# Editing an antibody Fv against a PEGA domain-containing protein

The antibody covered a surface of strands and neighboring loops on its target, a PEGA domain-containing protein. This surface presented acidic side chains, two arginines, and several hydrophobic and polar residues. All structures and binding outcomes here were predicted by computer rather than measured.

Target sequence: MKLSPRLALAVLPALVLAVGGCRQHAWDGECDAVVLNTSQCAVTVFVDGWEAVTVEPDRTRTVDNIGSGRHILESKDPTGRLLERRYIELRGGEDYYWHIDSCAPQ

Starting antibody: VH: EVQLQQSGPELEKPGASVKISCMASGYTSTKYDVNWVKQSNGKSLEWIGNIRTSSGRTRYNQKFKDKATLTVDKSSSTAYMQLKSLTSEDSAVYYCARDLRSSGSDDDYEYWGQGTSVTVSS VL: DIVMTQSPATLSVTPGDRVSLSCRASQSIGLLLHWYQQKSHESPRLLIKYGLRSGIPSRFSGSGSGSDFTLSINSVEPEDVGVYYCQNVAGRPKTFGSGTKLEIK

Numbering runs sequentially along each chain, without an antibody scheme. Each design was built on, and compared with, the best design so far.

## Heavy-chain Ser103 to Arg and Tyr109 to Ser; light-chain Leu52 to Lys

Introducing these edits decreased predicted affinity. Light-chain Leu52 had rested against target Leu36, Asp58 and Arg59. Lysine hydrogen-bonded to the Asp58 backbone but brought positive charge near Arg59, a possible source of repulsion. Neither new heavy-chain residue made steady contact, though either could have contributed.

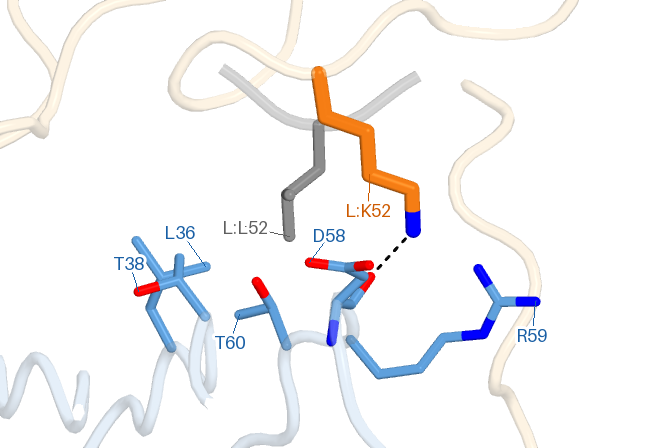
Light-chain Leu52 to Lys, with the old side chain gray, the new one orange, and target Leu36, Asp58 and Arg59 blue. These views use one predicted model apiece and draw its polar contacts as dashes; the text counts only contacts that most of the models share.

## Light-chain Leu33 to Val

This edit was expected to make binding neither stronger nor weaker. Neither side chain engaged the target, and the starting design was retained.

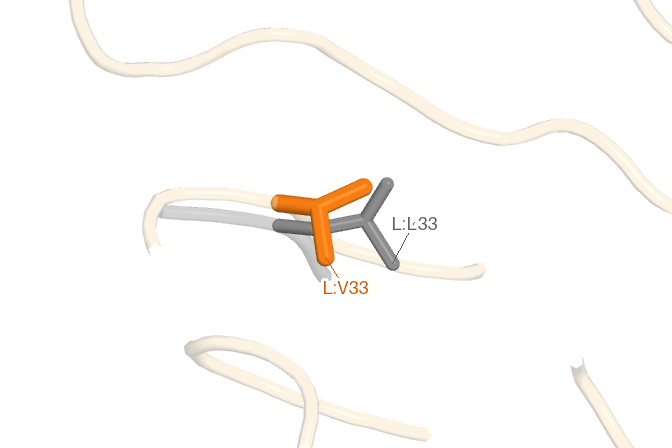
Light-chain Leu33 to Val, with no target residue close enough to draw.

## Heavy-chain Ser105 to Asp; light-chain Arg53 to Phe and Gly55 to Ile

As a result of these edits, predicted affinity increased, and all three were carried forward. Light-chain Arg53 had made no steady contact, whereas phenylalanine lay across target Leu36, Asn37, Thr38, Asp58, Arg59 and Thr60. An uncharged ring plausibly suited this partly hydrophobic, arginine-bearing surface better.

Light-chain Lys49 also gained a hydrogen bond to target Thr60, and light-chain Tyr50 reached target Tyr97. Heavy-chain Asp105 only grazed target Arg59 and Arg61, while light-chain Ile55 made no lasting contact. No edit's contribution was isolated.

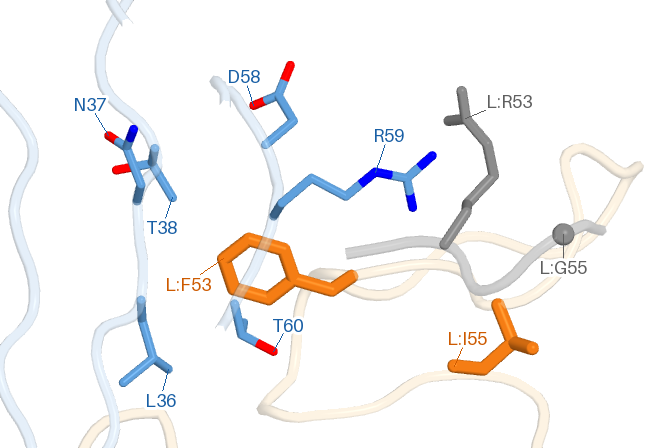
Light-chain Arg53 to Phe and Gly55 to Ile, with target Leu36, Thr38, Arg59 and Thr60.

## Heavy-chain Arg59 to Gln and Arg101 to Met; light-chain Leu31 to Tyr

Versus the best design so far, this one was predicted to bind far worse. Heavy-chain Arg59 and Arg101 had formed salt bridges with target Asp95 and Asp64, respectively, which neutral replacements cannot do. Light-chain Leu31 had touched target Leu36 and His99. The antibody could not be placed reliably, leaving its new contacts unknown.

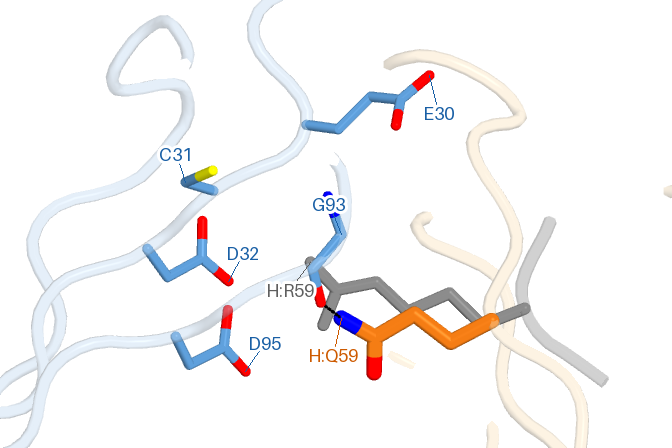
Heavy-chain Arg59 to Gln, with target Glu30, Asp32 and Asp95.

## Heavy-chain Arg52 to Tyr and Gly104 to Glu; light-chain Tyr50 to Arg

Introducing these edits sharply decreased predicted affinity. Heavy-chain Arg52 had paired with target Asp32 and Asp64, and heavy-chain Gly104 had brushed target Arg61. Light-chain Tyr50 had covered target Val34, Leu36, Thr60 and Tyr97. Lost charge pairing and ring packing may both have mattered, but no trustworthy pose emerged.

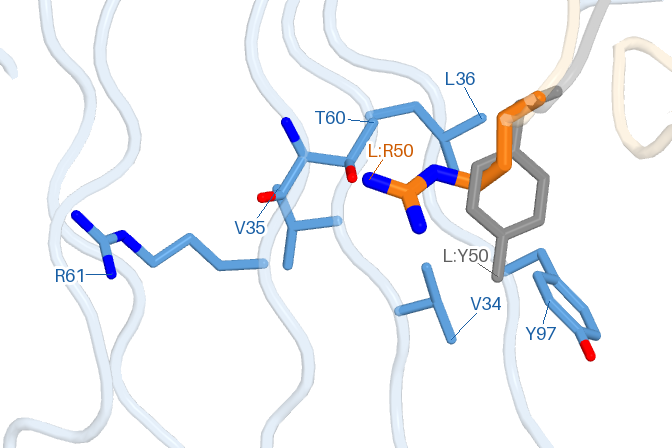
Light-chain Tyr50 to Arg, laid onto the earlier design's pose, with target Val34, Leu36, Thr60 and Tyr97.

## Light-chain Gly30 to Leu, Leu52 to Ile and Arg92 to Ser

There was reason to expect about the same binding, and these edits were not kept. Light-chain position 30 remained without steady contact, and position 52 now only skimmed target Thr38 with either side chain. Light-chain Ser92 lost arginine's hydrogen bond to the target Gly93 backbone, while the heavy-chain Gly104 backbone gained one to target Arg61.

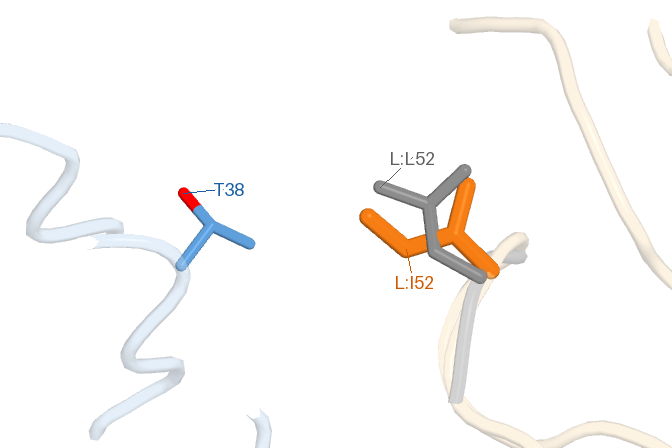
Light-chain Leu52 to Ile, with target Thr38.

## Light-chain Gly51 to Ala

With this edit, predicted affinity increased, and alanine was kept. Neither residue contacted the target steadily, although the heavy-chain Gly104 backbone gained a hydrogen bond to target Arg61. That bond had also appeared in the preceding design without benefit, so contacts did not explain the result. Alanine restricts backbone motion and may have steadied its loop.

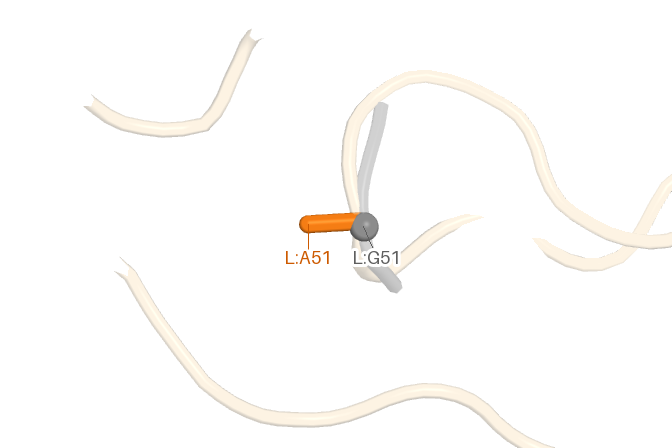
Light-chain Gly51 to Ala, with no target residue near enough to show.

## Heavy-chain Arg52 to His; light-chain Leu31 to Gln and Phe53 to Ile

This design was predicted to bind far worse than the best so far, and its placement was uncertain. Histidine, shorter and usually neutral, probably could not maintain heavy-chain Arg52's salt bridges. The light-chain edits also replaced the leucine against target His99 and the broad ring over target Leu36 and its neighbors.

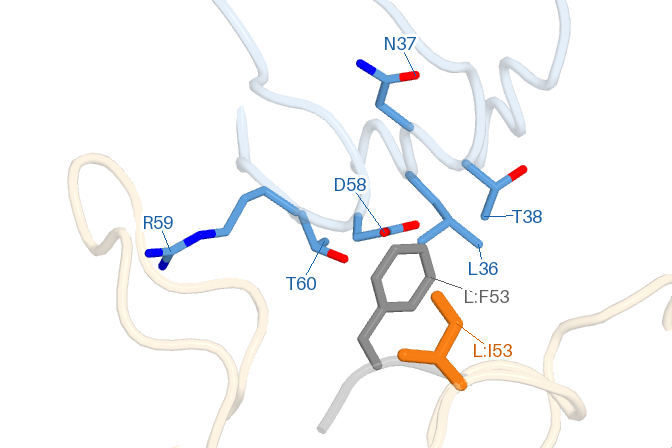
Light-chain Phe53 to Ile, with target Leu36, Thr38, Arg59 and Thr60.

## Heavy-chain Arg52 to Ile

Introducing this edit alone greatly decreased predicted affinity. Arginine had bridged target Asp32 and Asp64 and hydrogen-bonded to Asn65; isoleucine merely brushed target Gly29. The antibody shifted, and heavy-chain Arg57 lost its own bridge to target Asp32. A new bridge between heavy-chain Asp106 and target Arg61 apparently could not compensate.

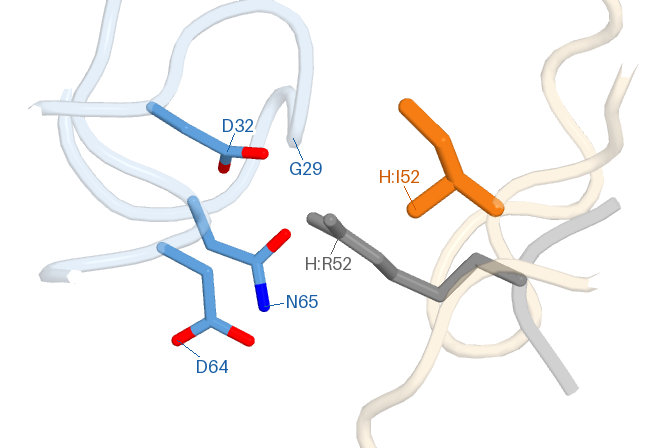
Heavy-chain Arg52 to Ile, with target Gly29, Asp32, Asp64 and Asn65.

## Heavy-chain Asp105 to Pro; light-chain Ala90 to Gly and Arg92 to Ser

These edits were expected to leave binding about the same, and none was kept. Proline gave up aspartate's faint contacts with target Arg59 and Arg61, and light-chain position 90 remained unengaged. Hydrogen bonds from light-chain Arg92 to target Gly93 and heavy-chain Gly104 to target Arg61 disappeared, suggesting that neither was essential.

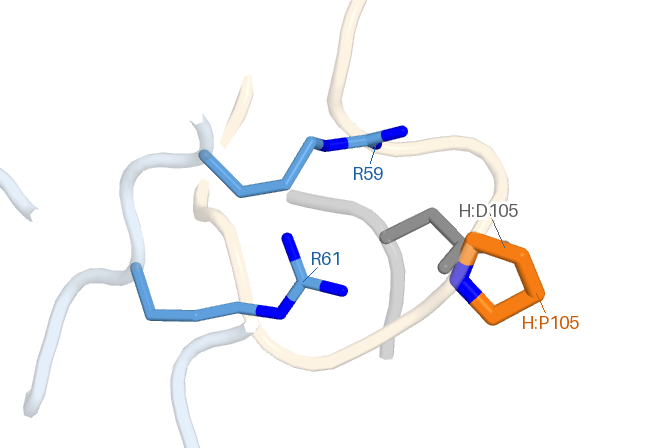
Heavy-chain Asp105 to Pro, with target Arg59 and Arg61.

## Heavy-chain Arg59 to Ser; light-chain Leu31 to Tyr and Tyr50 to Phe

As a result of these edits, predicted affinity fell steeply. Serine lost arginine's bridge to target Asp95 and hydrogen bond to the target Glu30 backbone. The pose changed, with heavy-chain Arg52 taking over those partners and abandoning target Asp64 and Asn65. Light-chain Tyr31 still met target His99, and light-chain Phe50 kept most ring contacts but lost target Thr60. The missing arginine was a plausible, unproven cause.

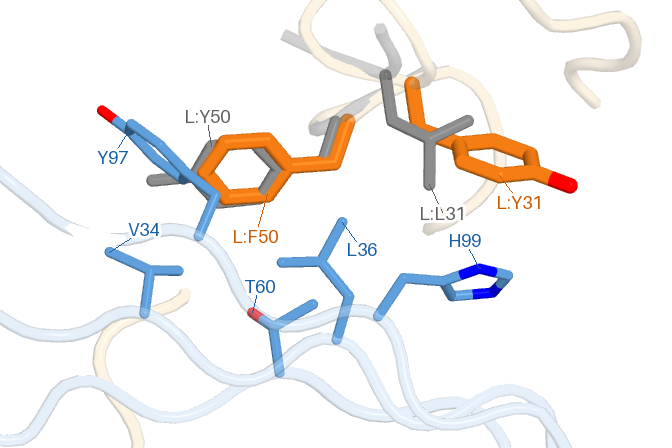
Light-chain Tyr50 to Phe and Leu31 to Tyr, with target Val34, Leu36, Thr60, Tyr97 and His99.

## Heavy-chain Arg59 to Gln and Arg101 to Tyr; light-chain Leu52 to Met

Versus the best design so far, modelled binding was far worse. Glutamine lost the bridge to target Asp95, and tyrosine leaned on target Asp64 without balancing its charge. Methionine, like leucine, scarcely reached target Thr38. Heavy-chain Lys31 replaced heavy-chain Arg52 as a partner for target Asp64, but such rearranged pairings seemed poor substitutes.

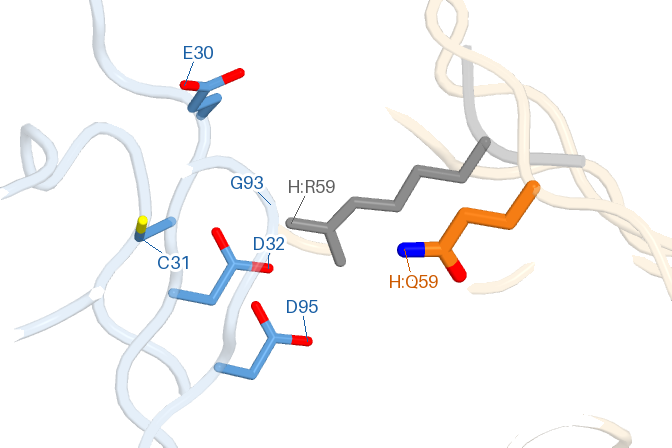
Heavy-chain Arg59 to Gln, with target Glu30, Gly93 and Asp95.

## Heavy-chain Arg52 to Gln

Introducing glutamine decreased predicted affinity. It kept none of arginine's contacts, and as the antibody shifted, heavy-chain Arg57 lost target Asp32 while heavy-chain Arg101 traded target Asp64 for Asp95. The penalty was milder than with isoleucine, perhaps because a polar group suited these acidic surroundings better, but both results pointed to a need for arginine's charge and reach.

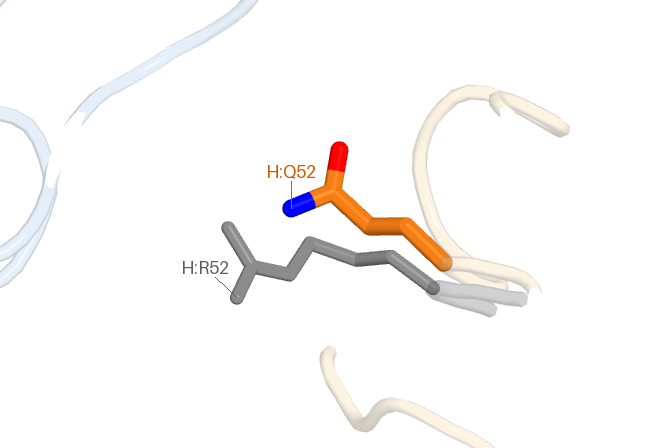
Heavy-chain Arg52 to Gln, with the old binder laid onto the new pose and no target residue close enough to draw.

## Heavy-chain Thr58 to Ile and Leu100 to His; light-chain Leu33 to Val

There was reason to expect stronger binding, and all three edits were carried forward. None of these positions made steady target contact before or after, although heavy-chain Arg101 settled against target Thr62. The heavy-chain edits adjoined interface arginines and may have helped position them, but the contacts offered no clear explanation. The light-chain edit had been neutral alone in the starting design.

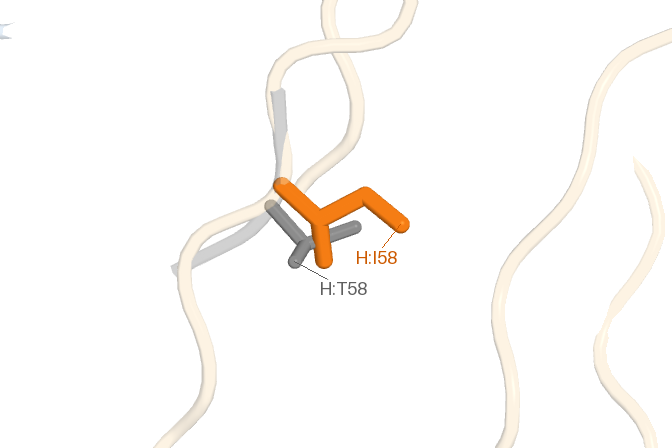
Heavy-chain Thr58 to Ile, with no target residue near enough to show.

## Heavy-chain Arg52 to Asp and Asp106 to Gly; light-chain Leu31 to Phe

With these edits, computed affinity dropped greatly, and no reliable pose was found. Reversing the charge that had paired with target Asp32 and Asp64 probably turned attraction into repulsion. Heavy-chain Asp106 had only grazed target Arg59, and light-chain Leu31 had rested on target His99; the effects of replacing them could not be separated.

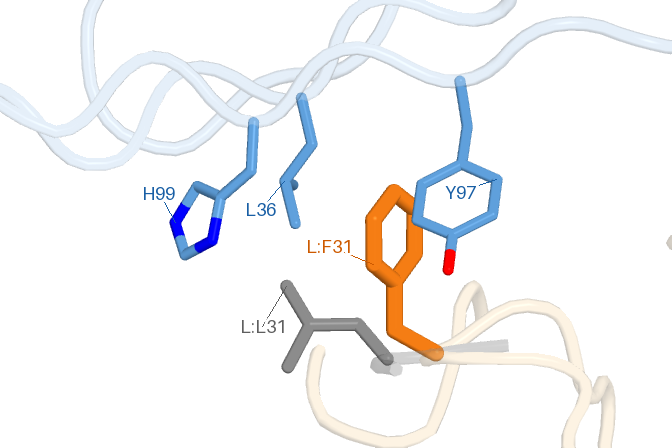
Light-chain Leu31 to Phe, with target Leu36, Tyr97 and His99.

## Heavy-chain Arg59 to His; light-chain Lys49 to Arg and Tyr50 to Glu

Against the best design so far, this one was predicted to bind far worse. In a shifted pose, histidine lacked the bridge to target Asp95. Light-chain Arg49 exchanged lysine's bond to target Thr60 for one to the target Asp58 backbone, approaching the like charge of target Arg59. Glutamate hydrogen-bonded to target Thr60 but lost tyrosine's contacts with target Val34, Leu36 and Tyr97, a hydrophobic patch probably ill suited to a charge.

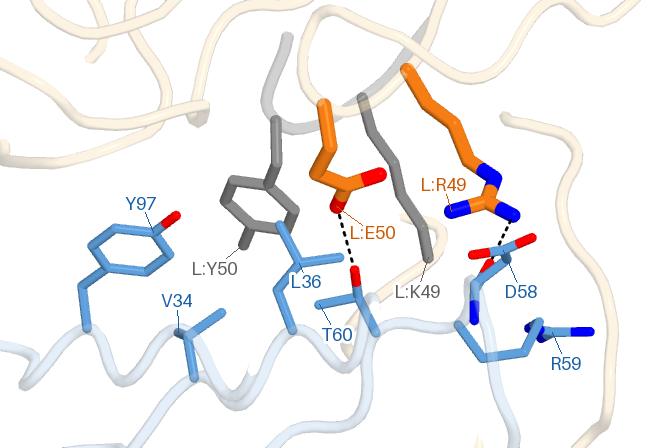
Light-chain Tyr50 to Glu and Lys49 to Arg, with target Val34, Leu36, Asp58, Arg59, Thr60 and Tyr97.

## What this target wants from a binder

The best design overall carried heavy-chain Thr58 to Ile, Leu100 to His and Ser105 to Asp, with light-chain Leu33 to Val, Gly51 to Ala, Arg53 to Phe and Gly55 to Ile. It was predicted to bind far better than the start, through a confidently modelled interface.

Final antibody: VH: EVQLQQSGPELEKPGASVKISCMASGYTSTKYDVNWVKQSNGKSLEWIGNIRTSSGRIRYNQKFKDKATLTVDKSSSTAYMQLKSLTSEDSAVYYCARDHRSSGDDDDYEYWGQGTSVTVSS VL: DIVMTQSPATLSVTPGDRVSLSCRASQSIGLLVHWYQQKSHESPRLLIKYALFSIIPSRFSGSGSGSDFTLSINSVEPEDVGVYYCQNVAGRPKTFGSGTKLEIK

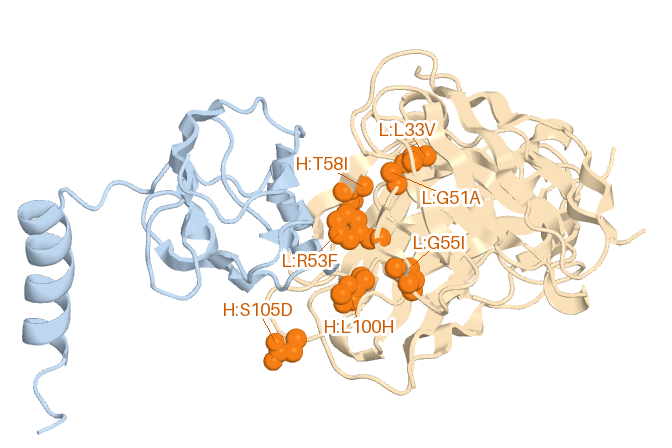
The final complex, with the target pale blue, the binder pale orange, and side chains that differ from the start as orange spheres.

The predictions favored long, positive side chains facing the target's acids: heavy-chain Arg52 and Arg101 at target Asp32 and Asp64, heavy-chain Arg57 at target Asp32, and heavy-chain Arg59 at target Asp95. Of these, only heavy-chain Arg52 was tested alone. Heavy-chain Asp108 supplied the opposite charge for target Arg59.

On the light chain, they favored aromatic Tyr50 and Phe53 around target Leu36, supported by Lys49 at target Thr60, Leu31 at target His99 and Leu32 at target Tyr97. Light-chain Ala51 helped without direct contact.

The predictions argued against neutralizing or reversing the heavy-chain arginine cluster. Less certainly, since those edits came in groups, they disfavored removing either of those light-chain rings or bringing positive charge beside target Arg59.